Student: The target is AseR, an HTH-type transcriptional repressor from Paenibacillaceae: METTDMIQMMVLADLFKLLGDKTRLTIMALLQVQSLCVRDLVEILQASQPSVSQHLAKLKGQGLVKEERRGAWVFYSLNNEAAPVMKIILEHLPDVKPLVEKQQRVTLSS

The starting design is a 67-residue minibinder: GMTEEEEQLAILFIEFLAELAENGNKELARKLMQDPRFARLLRKFEENGFKPFFREKFRELKREVEQ

The two are predicted to dock like this:
Amino acid sequence: METTDMIQMMVLADLFKLLGDKTRLTIMALLQVQSLCVRDLVEILQASQPSVSQHLAKLKGQGLVKEERRGAWVFYSLNNEAAPVMKIILEHLPDVKPLVEKQQRVTLSS
Amino acid sequence: GMTEEEEQLAILFIEFLAELAENGNKELARKLMQDPRFARLLRKFEENGFKPFFREKFRELKREVEQ
């Protein structure tokens, strides 16, 4: 196995380790629907903000999500340039669009 | 046959599926195992893999996710 192939295997190993976590998989499924801010994810997941932020940092550090500042808010979205194997895994995640739509109605209603 | 690269990828994937099952995601593990894009690799590993420990681990995983 050449050095380049070893690096690719290490990247895949790190990716699989991240996606083995139930909360991180759920975050990926939600972001598959649309970009979301940390508050949206906290409310949907019923988790603490520090926990959600830590998961997002890990996902961002491995290139699975992107961060975008929109004024005072930070939004997260899937990284379209992520490894093809990740896209295959995402195809099999449950459809969580209703959870996102419910949260967006709450956000707009204030 | 099977290349070392293919074997290493299969092993990484099997460990991932095992972690999914252990963490309560048996349905996802089963769906991924049956996806043709992964199933071809996993069958090749079962038939040609060089590492008996991981071949046995895969057989145990299959039994677990089918329950």
């Amino acid at each position: 196995m050449e050095t380049t192939d070893m690096i690719q295997m290490m990247v895949l190993a790190d990716l699989f380790k991240l996606l083995g976590d139930k909360t991180r998989l759920t975050i990926m499924a939600l972001l598959q629907v649309q970009s979301l801010c940390v508050r949206d994810l906290v409310e949907i997941l019923q988790a603490s903000q520090p926990s959600v932020s830590q998961h997002l940092a890990k996902l961002k550090g491995q290139g699975l999500v992107k961060e975008e500042r929109r004024g005072a808010w930070v939004f997260y979205s899937l990284n379209n340039e992520a490894a093809p194997v990740m896209k295959i895994i995402l195809e099999h995640l449950p459809d969580v669009k209703p959870l996102v739509e419910k949260q967006q109605r709450v956000t707009l209603s204030s | 046959g099977m290349t070392e690269e293919e074997e290493q990828l299969a092993i990484l994937f099997i460990e991932f599926l095992a972690e999914l099952a252990e963490n309560g995601n048996k349905e996802l593990a089963r769906k991924l195992m049956q996806d043709p894009r992964f199933a071809r690799l996993l069958r090749k590993f079962e038939e040609n893999g060089f590492k008996p420990f991981f071949r046995e681990k895969f057989r145990e995983l299959k039994r677990e996710v089918e329950q």

Where do they meet?

Tutor: On a largely nonpolar, mostly helical surface of the target, which includes the stretch from M9 to L25 and another from V85 to P94. The binder's first helix lies along the former, while its second and third helices reach the latter. All structures and outcomes here come from prediction, not measurement, so real binding may differ.

Student: What does F13L+N25L do to the starting binder?

Tutor: Predicted affinity rises, and this candidate becomes the incumbent, the design to beat. In a binder loop, N25 only grazes target K22 and L25, whereas leucine rests against K22, plausibly suiting the lysine's hydrocarbon stem. In the first helix, the smaller L13 keeps little of the phenylalanine's contact with target F16. The replacements arrive together, so neither can take the credit.

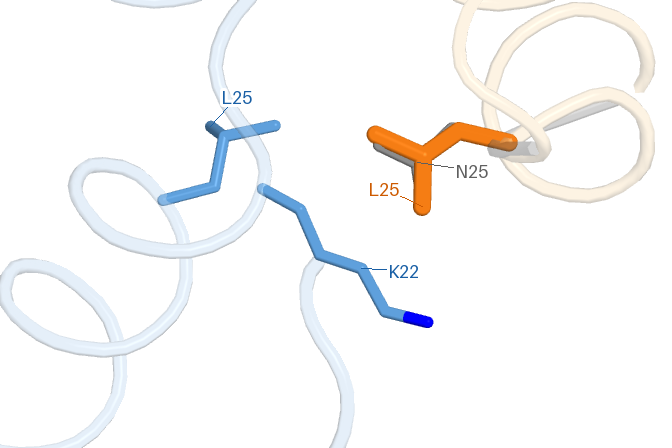
Binder N25L beside target K22 and L25, with the old side chain gray, the new one orange and target residues blue. In every panel, a dashed line is a polar contact in that particular model; some don't hold up in repeat predictions, and the text doesn't count them.

Student: How about L28E+K31R, in the second helix?

Tutor: That is a large predicted loss. Binder L28 lies against target H92 and L93; glutamate gives up H92 and sits by L93 and P94, nonpolar neighbors that probably accommodate a charge poorly. R31, like the lysine, hardly reaches H92. Binder N23 also loses its hydrogen bond to the backbone of target G20.

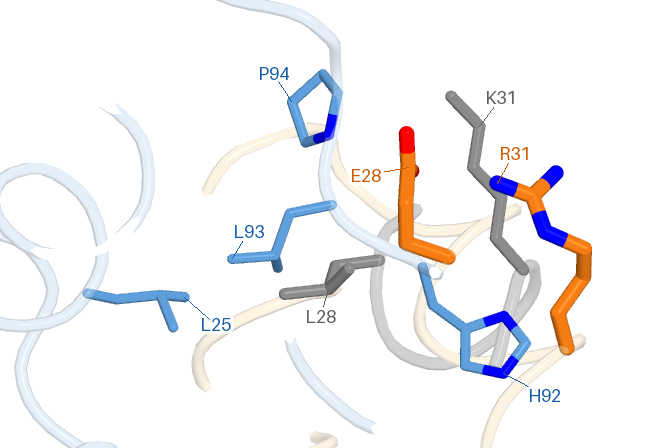
Binder L28E+K31R with target L25, H92, L93 and P94.

Student: And F16V, in the first helix?

Tutor: It ranks far worse. The binder's F16 spans target F16, L19, G20 and I89, bridging both stretches of the site. With valine, the binder can no longer be placed reliably. A short, branched side chain presumably cannot fill the space the ring occupies.

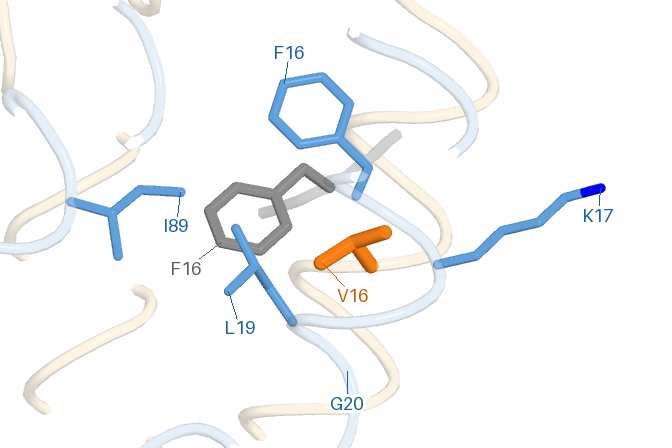
Binder F16V with target F16, K17, L19, G20 and I89.

Student: What happens with N23M?

Tutor: It brings a predicted gain and becomes the incumbent. At the end of the binder's first helix, asparagine hydrogen-bonds to the backbone of target G20. Methionine instead lies along target G20, D21 and K22, and its own backbone hydrogen-bonds to K22. The longer, flexible side chain seems to repay the lost bond by covering more surface.

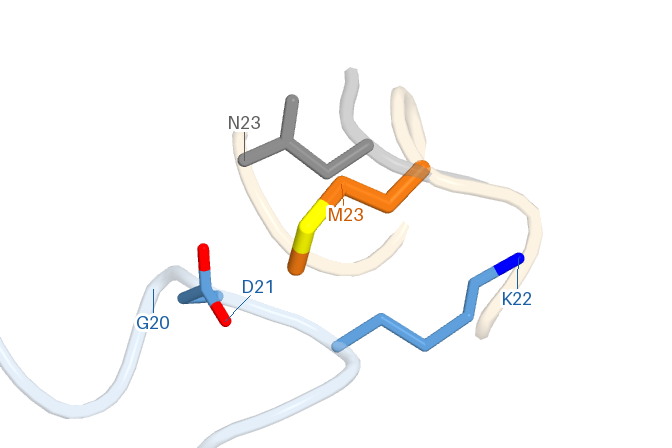
Binder N23M with target G20, D21 and K22.

Student: What about L28M+D35N?

Tutor: The ranking is about level, so the incumbent stays. Binder M28 remains nonpolar, keeps target H92 and L93, and adds I89. In the loop after the second helix, N35 removes a negative charge near target E91, but trades the aspartate's hydrogen bond to H92 for contact with I88. These effects may cancel, or each may be small.

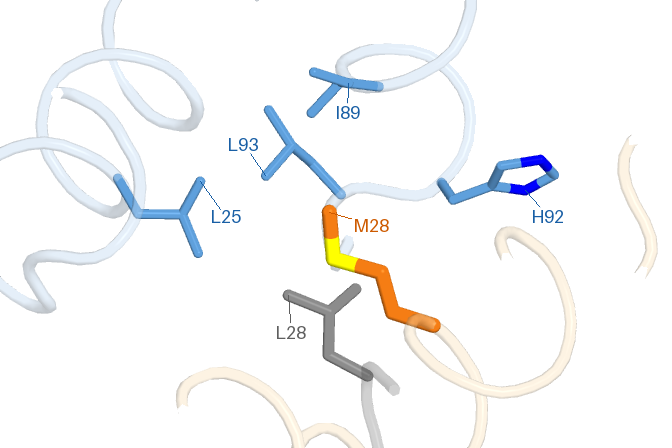
Binder L28M with target L25, I89, H92 and L93.

Student: And D35W+F38V?

Tutor: Predicted affinity falls sharply, and the binder settles in a different position. Tryptophan gives up the hydrogen bond to target H92 and reaches L12, V85 and I88. In the binder's third helix, F38 covers target V85, I88 and I89, but valine only brushes target F16. New bulk in the loop apparently does not replace that ring, though either replacement could be responsible.

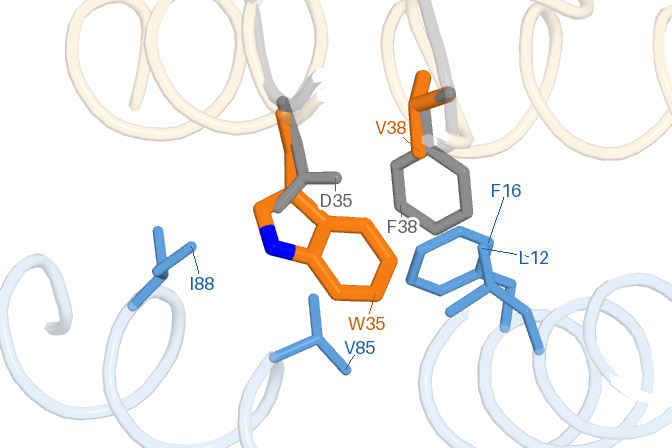
Binder D35W+F38V with target L12, F16, V85 and I88, the old binder overlaid on the new pose.

Student: How does F16L+E19I fare?

Tutor: It ranks far below the incumbent. Leucine at binder position 16 still meets target F16 and L19 but no longer reaches I89. Binder E19 rests against target G20, which isoleucine scarcely touches. Given F16V, I suspect the missing ring, but this pair does not isolate it.

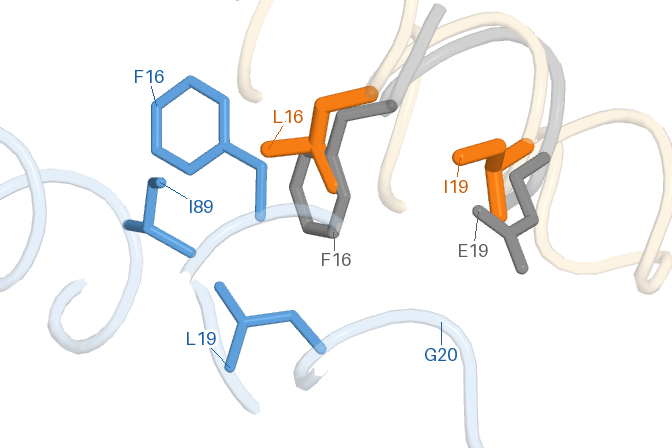
Binder F16L+E19I with target F16, L19, G20 and I89.

Student: What comes of E5D+L28K?

Tutor: A large predicted loss, with no dependable placement of the binder. Near the start of the first helix, binder E5 touches target M1 and the like-charged D5; aspartate keeps that charge on a shorter arm. Lysine replaces the leucine against target H92 and L93. Together with L28E, this suggests that position 28 dislikes either charge, although both come with a second replacement.

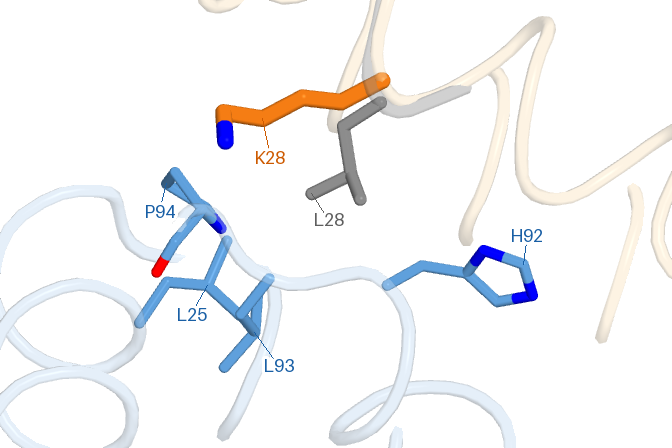
Binder L28K overlaid on the earlier design's pose, with target L25, H92, L93 and P94.

Student: And F16L+L28W?

Tutor: Predicted affinity drops steeply, and the binding arrangement is too uncertain to read new contacts from. The binder loses the ring that meets target F16, L19 and I89, while tryptophan may crowd target H92 and L93. Since F16L also appears in another large loss, tryptophan's share is unclear.

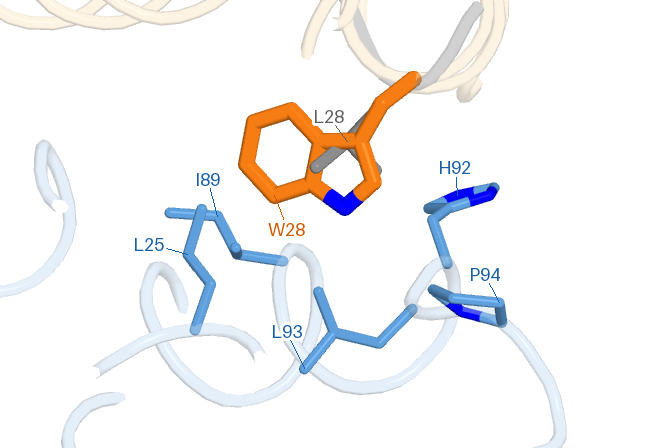
Binder L28W overlaid on the earlier design's pose, with target L25, I89, H92, L93 and P94.

Student: What does L20S do, in the first helix?

Tutor: It ranks much worse, and the prediction finds no trustworthy docking. Binder L20 only skims target L19 and L25, so direct contacts do not explain this. The leucine may support the binder's own fold, which a small, polar serine would do poorly.

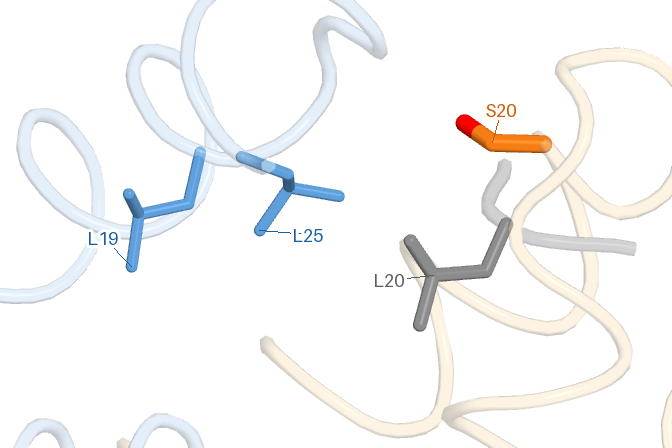
Binder L20S overlaid on the earlier design's pose, with target L19 and L25.

Student: How about K31A+R37E?

Tutor: Predicted affinity rises, making this the incumbent. Binder A31 sits against target H92, which lysine hardly meets. In the third helix, R37 touches target I88 and forms a salt bridge with E91; glutamate has no persistent partner. The binder also repositions, bringing its L9 against target M9, L12 and A13. That nonpolar contact may outweigh the lost salt bridge, but I cannot assign the shift to either replacement.

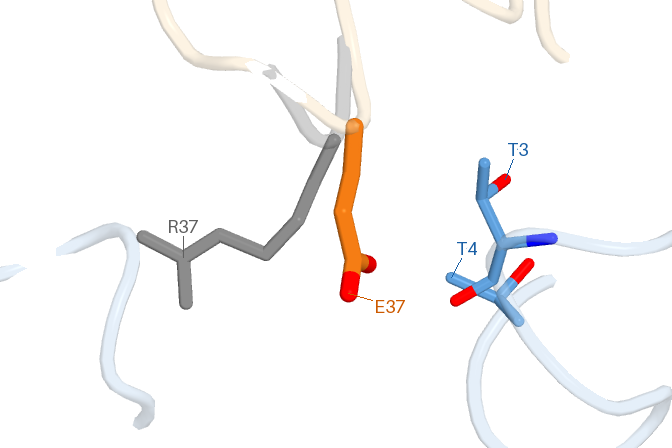
Binder R37E with target T3 and T4, the old binder overlaid on the new pose.

Student: What about L9A+F38L?

Tutor: This candidate ranks worse. In the first helix, binder L9 now covers target M9, L12, A13 and F16, a patch that alanine only grazes. Binder F38 meets target L12, F16 and V85, and leucine retains just F16. Both replacements thin the cover over the same nonpolar area, a likely reason for the predicted loss.

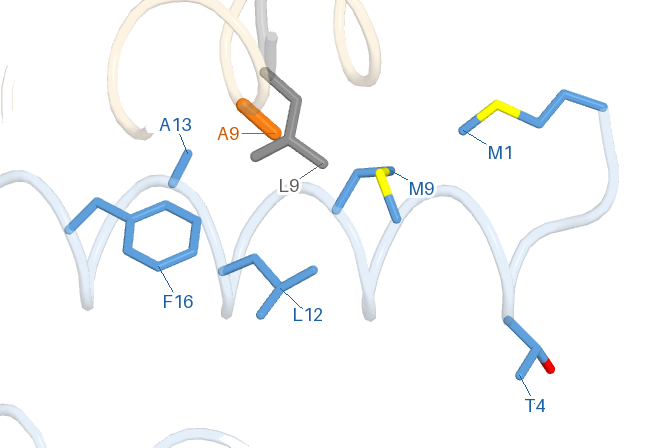
Binder L9A with target M9, L12, A13 and F16.

Student: And E19D+Q34E?

Tutor: Predicted affinity is essentially unchanged, and the incumbent stands. Either acid at binder position 19 only brushes target G20. At position 34, in the second helix, neither glutamine nor glutamate engages the target consistently, so there seems little to disturb.

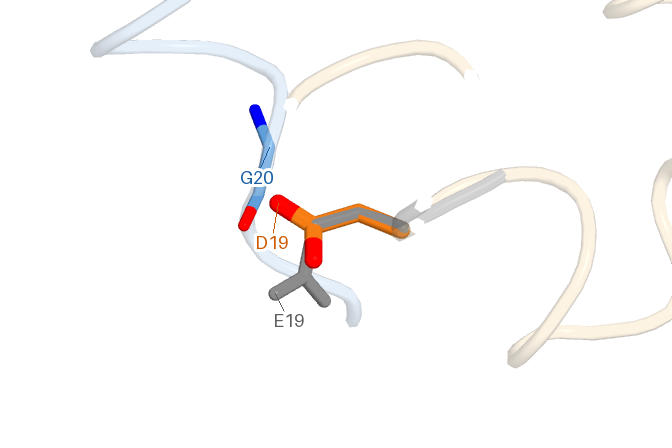
Binder E19D beside target G20.

Student: How does L9V+F16V do?

Tutor: It gives a large predicted loss. Binder V9 preserves the leucine's contacts with target M9, L12, A13 and F16. Binder V16 keeps target F16 but loses L19, G20 and I89. That points toward position 16, consistent with F16V alone, without proving L9V harmless.

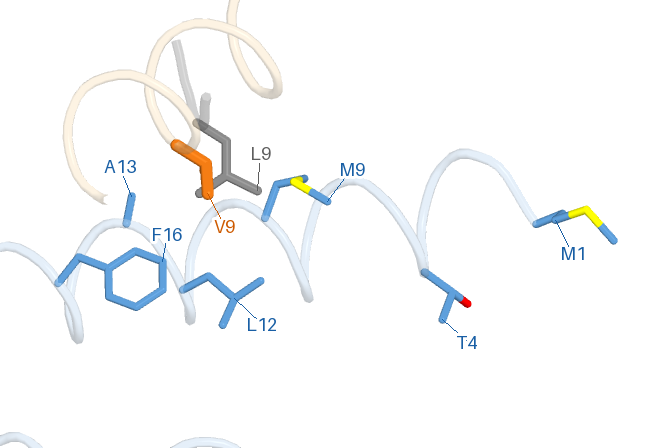
Binder L9V with target M9, L12, A13 and F16.

Student: What does A29V do?

Tutor: It ranks about the same and is not kept. Neither alanine nor valine at this spot in the binder's second helix makes lasting contact with the target, so the added bulk apparently has nothing to offer the interface.

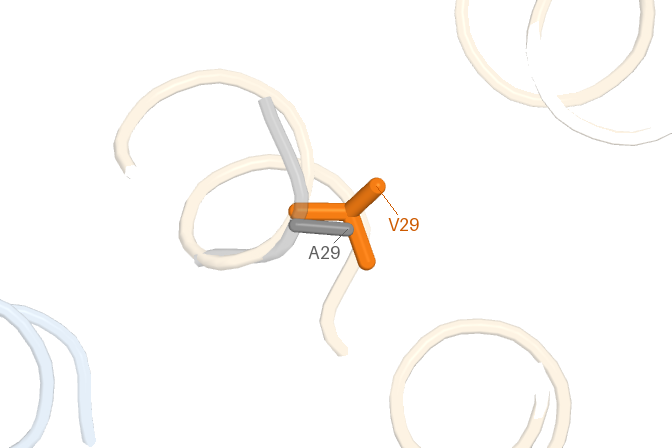
Binder A29V, with no target residue close enough to be drawn.

Student: And L17M+E37M?

Tutor: There is no clear predicted change, so the incumbent remains. Position 17, in the binder's first helix, stays out of regular contact as either leucine or methionine. Binder M37 just reaches target L12, where glutamate has no partner, but that is probably too light a touch to matter.

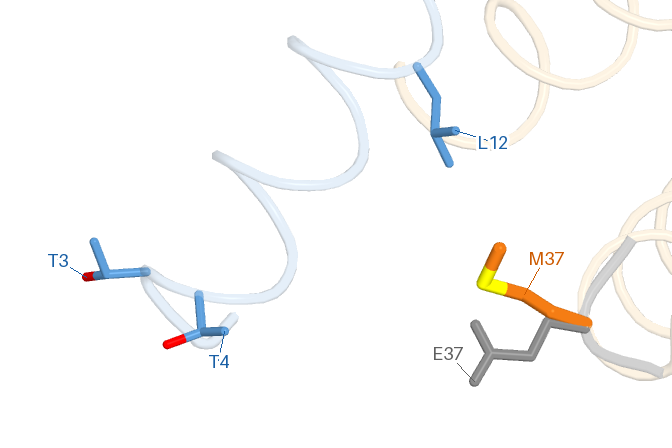
Binder E37M with target T3, T4 and L12.

Student: What does L9A do by itself?

Tutor: Predicted affinity falls a long way. Alanine keeps target M9 but loses L12, A13 and F16, so binder position 9 seems to need a side chain with more reach. L9A+F38L suffers less, which hints that F38L partly compensates, though the contacts do not show how.

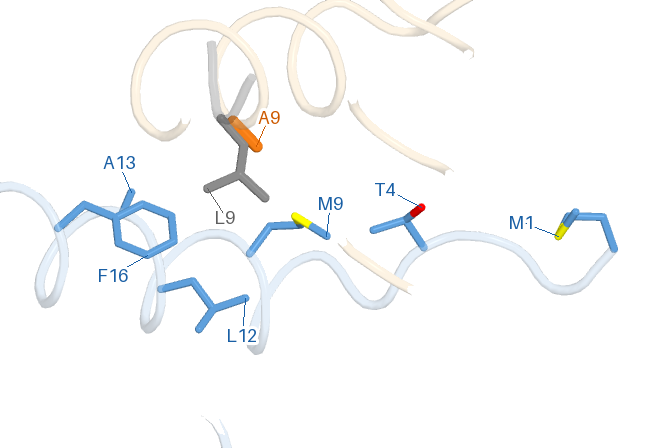
Binder L9A with target M9, L12, A13 and F16.

Student: Which design ranks best overall?

Tutor: The one carrying F13L+N25L, N23M and K31A+R37E. It ranks far better than the start, and its interface is predicted with confidence.

Its sequence is: GMTEEEEQLAILLIEFLAELAEMGLKELARALMQDPEFARLLRKFEENGFKPFFREKFRELKREVEQ

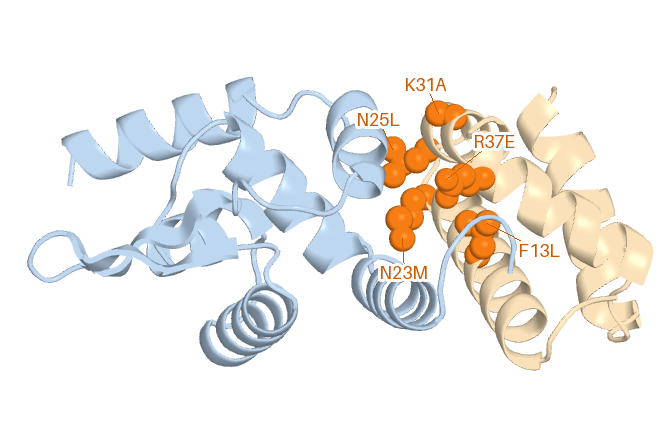
The whole final complex, with the target pale blue, the binder pale orange and side chains that differ from the start as orange spheres.

Student: So what does this target want from a binder?

Tutor: The predictions favor broad nonpolar coverage. The clearest preferences are phenylalanine at binder position 16, bridging target F16, L19, G20 and I89, and leucine at position 9, over target M9, L12, A13 and F16. Methionine at binder position 23 suits the target's D21 and K22 region, and leucine at 20 is worth keeping despite its light contact.

Paired replacements give less certain support for leucine or methionine at binder position 28, near target I89 and H92, and for a large nonpolar residue at 38, near target L12, F16 and V85. Binder L13, L25, A31 and E37 belong to favored pairs whose members are not isolated, and the salt bridge to target E91 appears dispensable. Binder positions 17, 29 and 34 tolerate the modest changes tried.

The predictions argue against shrinking binder F16, against alanine at 9 or serine at 20, and, more tentatively, against a charge at 28 or valine at 38.